Biochemist: The surface to cover is a mostly helical patch near the N-terminus of an IDEAL domain-containing protein from Paenibacillaceae. This is the target: MFDSSSIIKMIDIAATQKNYKEIEKLINMMDIRVQHGIHSLLNESTIEVITENKDNINIASSVKEHIIWFHFYKVPWSDEMLDKLIKIYKEERYLALESRVISAIKSDEIDHSQINKLESTFSSKEFIKQIEIWKKRNSLS

And this is the starting 64-residue minibinder: SKSTERREKLIQRIIDLMAKIILAGDLELKDRAHDVFSIANKNTDDDEVLAKAAKELAEILKEQ

Backbone model:
């Protein structure tokens, strides 16, 4: 098989053209284990293209989840980032995205104005625990 | 070795040709090129297959 770095270069080229079919074909031709690690090897702009066009790229759901999670791991926390993350979470229910939100709560990245949006979206036991800890620390002290 | 070096250069040529075909944007040419490229990718230890793939990809690119 060709080195993964060569195929990844072609994926990055296809992403600059927003050629979603080409991205899909190139990813799917790699070994599945390579596919699950591809998120750490692609250009950040390619990761963004895949995230924003997820419905046009037919690859394994678990691979897509890793890529999209990596996007939100790299992008700084903001209202715009959160709105995009929530939209994808509602559509796909990727647990990795809830984990990113929980991490943001624990690291004090969230803002008071985001609480209603978060509580209307997420409901796991760990989310509820962490949001309550945050509220005590930031609202009622 | 010289055999390994020649094979690596042939593989690099196949990759460069495929990248140019992707850039060209023609969907029909891309589909044909992917069939050729996939066979080469599965047979990277076979110089005859690699040489054939390079020739076929070069011909596809010239049809632009």
């Amino acid at each position: 098989m060709f080195d993964s770095s060569s195929i990844i270069k072609m994926i990055d080229i296809a992403a600059t053209q927003k050629n979603y079919k080409e991205i899909e074909k190139l990813i799917n031709m790699m070994d599945i284990r390579v596919q699950h690690g591809i998120h750490s090897l692609l250009n950040e702009s390619t990761i963004e293209v895949i995230t924003e066009n997820k419905d046009n790229i037919n690859i394994a759901s678990s691979v897509k989840e890793h890529i999209i999670w990596f996007h939100f791991y790299k992008v700084p926390w903001s209202d715009e980032m959160l709105d995009k993350l929530i939209k994808i979470y509602k559509e796909e229910r990727y647990l990795a995205l809830e984990s990113r939100v929980i991490s943001a709560i624990k690291s004090d990245e969230i803002d008071h104005s985001q609480i209603n949006k978060l509580e209307s979206t997420f409901s796991s036991k760990e989310f509820i625990k962490q949001i309550e800890i945050w509220k005590k620390r930031n609202s009622l002290s | 070795s010289k055999s390994t070096e020649r094979r690596e250069k042939l593989i690099q040529r196949i990759i460069d040709l495929m990248a140019k075909i992707i850039l060209a944007g023609d969907l029909e040419l891309k589909d044909r090129a992917h069939d050729v490229f996939s066979i080469a990718n599965k047979n990277t230890d076979d110089d005859e297959v690699l040489a054939k793939a390079a020739k076929e990809l070069a011909e596809i690119l010239k049809e632009q």

What does the patch offer?

Structural biologist: Hydrophobic side chains, including the target's F2, M10, I13, L26 and M29, alongside its charged K21, E22 and K25. All structures and binding effects we discuss are predictions, not experimental findings.

Biochemist: Is M18I in binder helix 1, with H34W in helix 2, neutral for binding?

Structural biologist: No, it's predicted to be detrimental. A flexible methionine becomes branched and a histidine gives way to a bulkier ring. Neither design has a reliable placement on the target, so contacts can't explain the loss. The start remains the current lead.

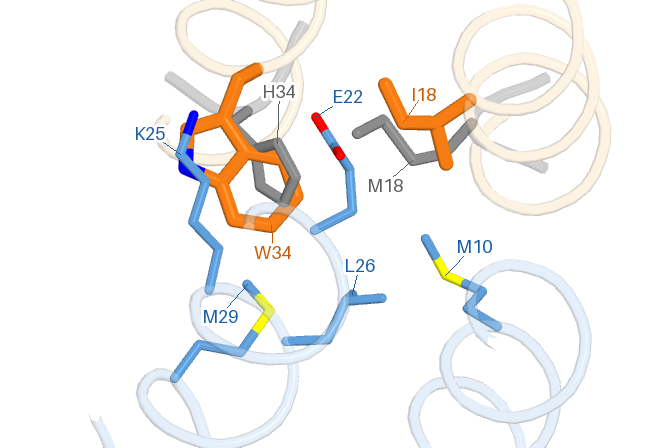
Binder mutations M18I and H34W, with old side chains gray, new ones orange, and target residues M10, E22, K25, L26 and M29 blue. The close-ups each come from a single predicted structure, whose polar contacts are dashed; some don't hold up in repeat predictions, and the text doesn't count them.

Biochemist: Does the L27F variant outperform the current lead?

Structural biologist: No, they're predicted to perform alike. The new ring in helix 2 rests against target N19, where the leucine's position is uncertain, but that brings no clear benefit and the mutation isn't kept.

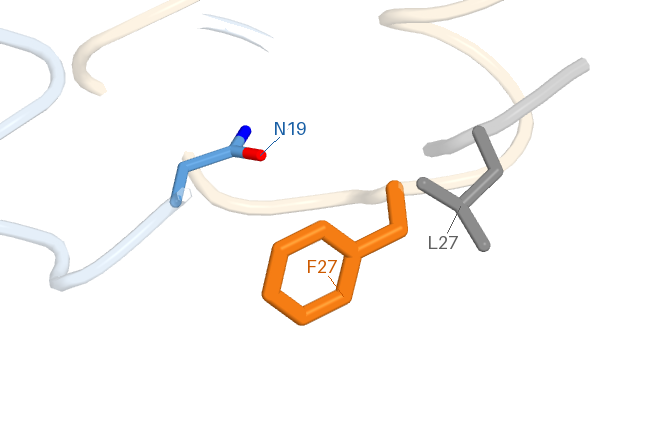
L27F beside target N19.

Biochemist: Suppose we introduce A40N. What happens to binding?

Structural biologist: Predicted binding decreases. A methyl group in helix 2 becomes a larger, polar amide that generally suits helices less well. That might matter, but there are no dependable contacts before or after.

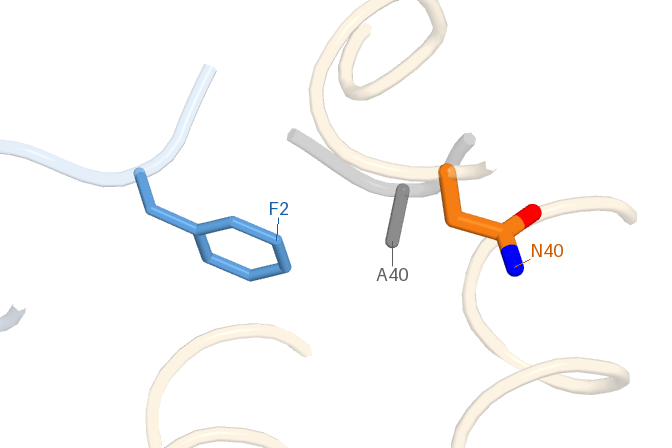
A40N beside target F2.

Biochemist: With I15F and L27F together, does the binder become less sticky?

Structural biologist: No, it's predicted to become stickier, and this variant becomes the current lead. Unlike the start, it has a defined placement: F15 in helix 1 nestles against target F2, S6 and M10, while binder F27 only grazes target N19. Since L27F alone changes little, I15F probably drives the gain, perhaps because a broad ring covers this greasy patch better than isoleucine.

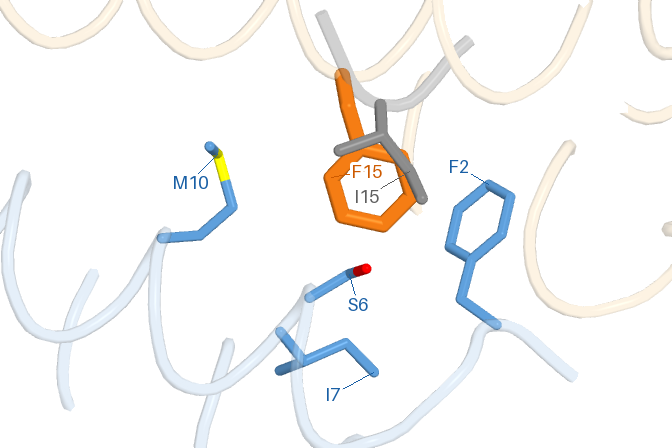
I15F among target F2, S6, I7 and M10.

Biochemist: Assess whether F37D with A40Q damages binding.

Structural biologist: It does; predicted binding suffers badly. In the current lead, both helix 2 residues touch target F2, and F37 also meets target L26 and M29. The variant has no clear placement. Burying a charge and an amide there is probably costly, though their effects can't be separated.

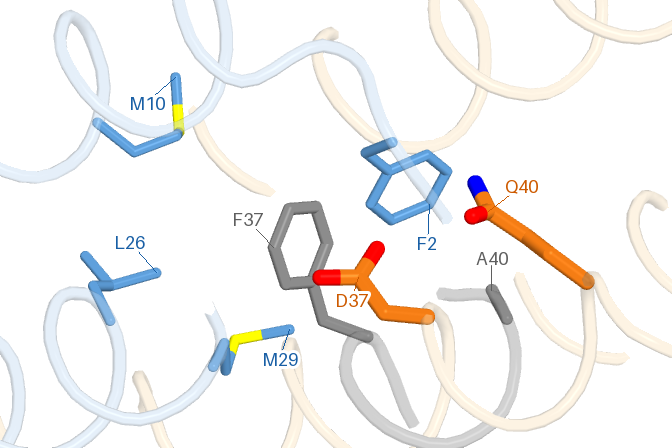
F37D and A40Q overlaid on the earlier design's pose, with target F2, M10, L26 and M29.

Biochemist: How does F15Y affect recognition of the target?

Structural biologist: Recognition suffers greatly in the prediction. One added hydroxyl leaves the ring's packing against target F2, S6 and M10, and the whole binding arrangement, uncertain. I infer that the site lacks room or a hydrogen-bond partner for it.

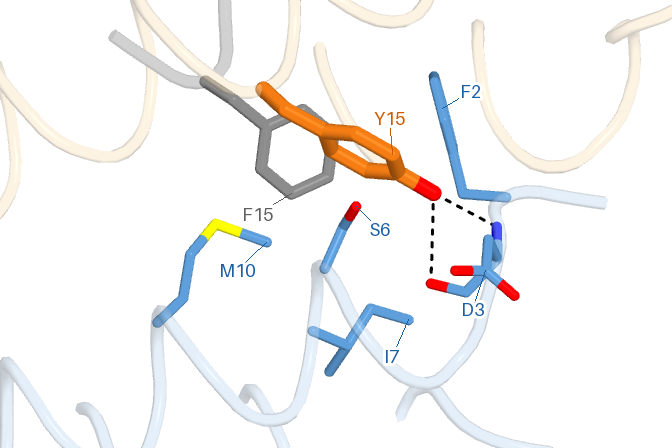
F15Y with target F2, D3, S6, I7 and M10.

Biochemist: Is A19Q plus L23Q a neutral change?

Structural biologist: No, it's predicted to be very detrimental. In helix 1, A19 sits against target M10 and L23 against target I13. With two glutamines, the binder finds no settled position. Long polar side chains may suit these hydrophobic contacts poorly, but either mutation could be responsible.

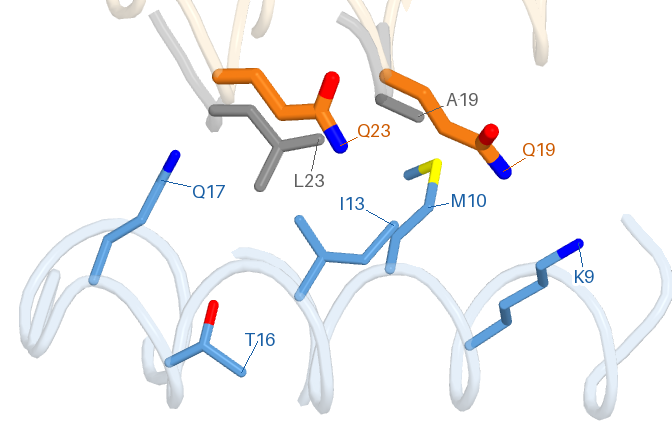
A19Q and L23Q with target K9, M10, I13, T16 and Q17.

Biochemist: Does the variant with D31I and F37K outperform the current lead?

Structural biologist: No, it's expected to underperform by a wide margin. In helix 2, D31I removes the charge that pairs with target K25, while F37K puts a charge where the ring meets target F2, L26 and M29. Both are plausible costs, and no reliable interface remains.

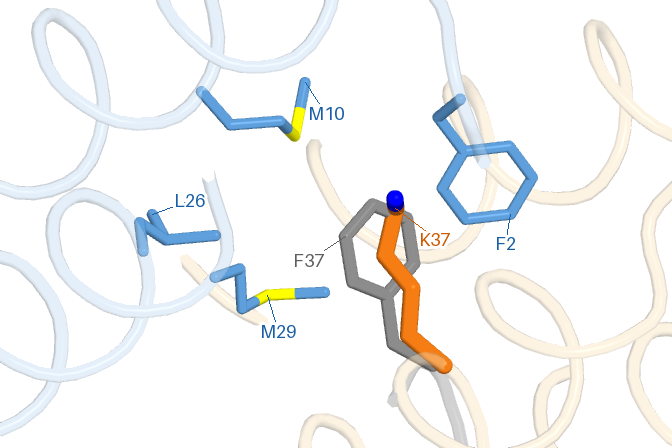
F37K overlaid on the earlier design's pose, with target F2, M10, L26 and M29.

Biochemist: What happens if we introduce A40P and T44V?

Structural biologist: Computed binding falls sharply, and the placement becomes unclear. Binder A40 contacts target F2, and proline could distort its helix. Binder T44, in a loop, lies against target M1 and F2 and hydrogen-bonds to the M1 backbone. Valine has a similar shape but no hydroxyl. Either change could hurt.

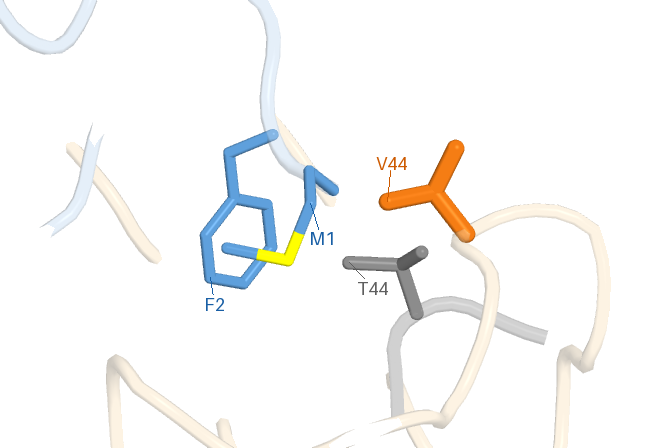
T44V near target M1 and F2.

Biochemist: With F15L and A40V, is the binder less sticky?

Structural biologist: Yes, it's predicted to be much less sticky. Both original residues touch target F2, with F15 also reaching target S6 and M10; the variant's contacts are unresolved. Both replacements are hydrophobic, so shape seems to matter too: leucine may cover too little, or valine may crowd its neighbours.

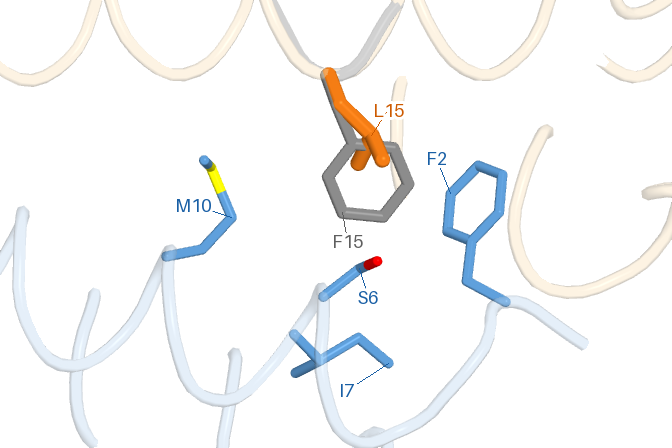
F15L overlaid on the earlier design's pose, with target F2, S6, I7 and M10.

Biochemist: Does F15I with I22V damage binding?

Structural biologist: It does; modelled binding suffers heavily, with no dependable placement. Helix 1 loses the ring facing target F2, S6 and M10, and the side chain meeting target A14 and E22 shortens. That fits a preference for phenylalanine at 15, though I22V may contribute.

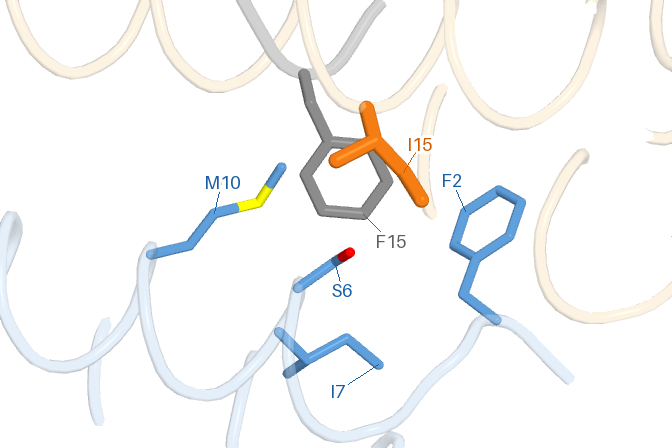
F15I with target F2, S6, I7 and M10.

Biochemist: Help me understand how H34A with N41S affects recognition.

Structural biologist: Predicted recognition suffers severely. In helix 2, H34 hydrogen-bonds to target E22 and lies against K25, L26 and M29 there. Binder N41 hydrogen-bonds to the target's F2 backbone and touches its M29. The shorter replacements may not reach these partners, and the variant has no well-defined interface.

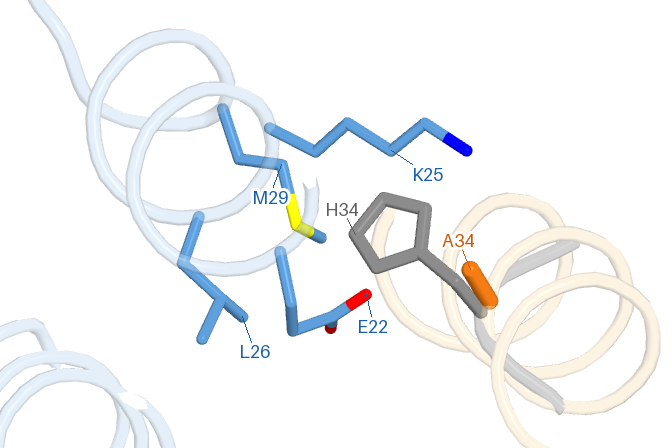
H34A overlaid on the earlier design's pose, with target E22, K25, L26 and M29.

Biochemist: Is F15Y combined with H34Y neutral?

Structural biologist: No, it's predicted to be strongly detrimental. Neither the packing around target M10 nor the hydrogen bond to target E22 can be assigned any longer. F15Y alone already causes a large loss, so this says little about tyrosine at 34.

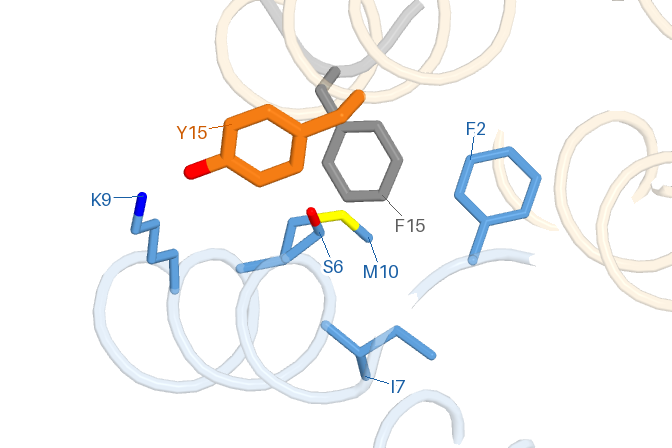
F15Y with target F2, S6, I7, K9 and M10.

Biochemist: Does D31L with F37Y outperform the current lead?

Structural biologist: No, it falls far behind in predicted binding, without a trustworthy placement. Leucine can't keep the salt bridge to target K25, and tyrosine adds a hydroxyl to the ring facing target F2, L26 and M29. Either might account for the drop.

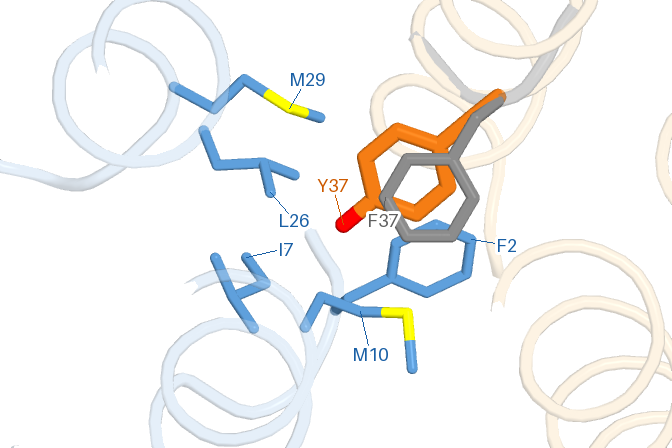
F37Y overlaid on the earlier design's pose, with target F2, I7, M10, L26 and M29.

Biochemist: Suppose we introduce F27V and Q64N. What happens?

Structural biologist: Predicted binding increases, and both mutations join the current lead. Binder F27 only brushes target N19, and V27 makes no consistent contact here. Neither amide at the binder's C-terminal position 64 engages the target steadily, so the contacts don't explain the gain.

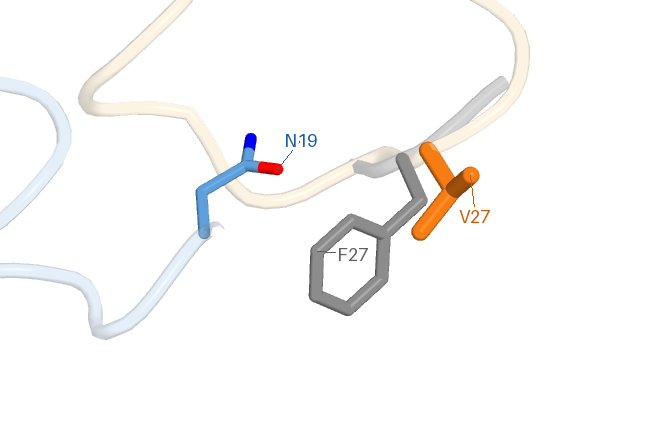
F27V near target N19.

Biochemist: Does K30A make the binder less sticky?

Structural biologist: No, it's predicted to be far stickier, and the mutation is kept. Both lysine and alanine at this helix 2 position only skim target N19 and E22. Elsewhere, binder D31 gains contact with target K21, while binder L23 loses contact with target Q17. Removing a long, positive side chain may let the helix settle better beside the target's lysines.

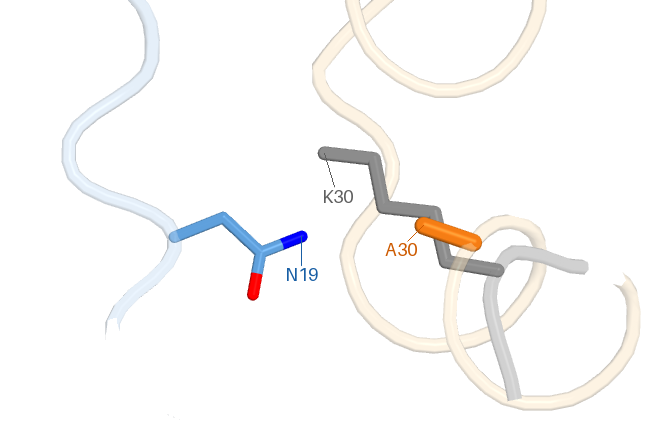
K30A near target N19.

Biochemist: Which design is best overall?

Structural biologist: The one carrying I15F, L27V, K30A and Q64N relative to the start. It has a confidently modelled interface, with V27 now touching target N19, and far better predicted binding. Its sequence is: SKSTERREKLIQRIFDLMAKIILAGDVELADRAHDVFSIANKNTDDDEVLAKAAKELAEILKEN

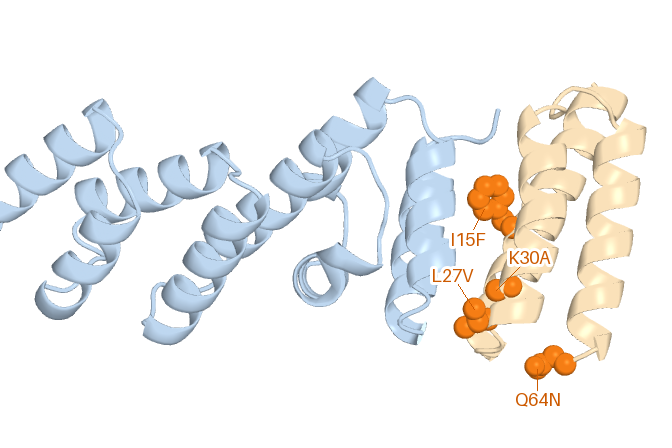
The final complex, with the target pale blue, the binder pale orange and side chains that differ from the start as orange spheres.

Biochemist: So what does this target want from a binder?

Structural biologist: The predictions favor close hydrophobic cover of its F2, M10, I13, L26 and M29. On the binder, the clearest preferences are phenylalanine at 15 and alanine over lysine at 30. Binder F37, I22 and L23 supply further nonpolar bulk, with small alanines at 19 and 40.

Around these, binder D31 pairs with target K21 and K25, H34 hydrogen-bonds to target E22, and N41 and T44 hydrogen-bond to the target's N-terminal backbone. Most of these supporting positions change only in pairs, so their individual importance is less certain.

The predictions argue against tyrosine at 15 and, more tentatively, against aliphatic replacements there, charged or polar groups on the hydrophobic face, and removing the side chains that make those salt bridges and hydrogen bonds.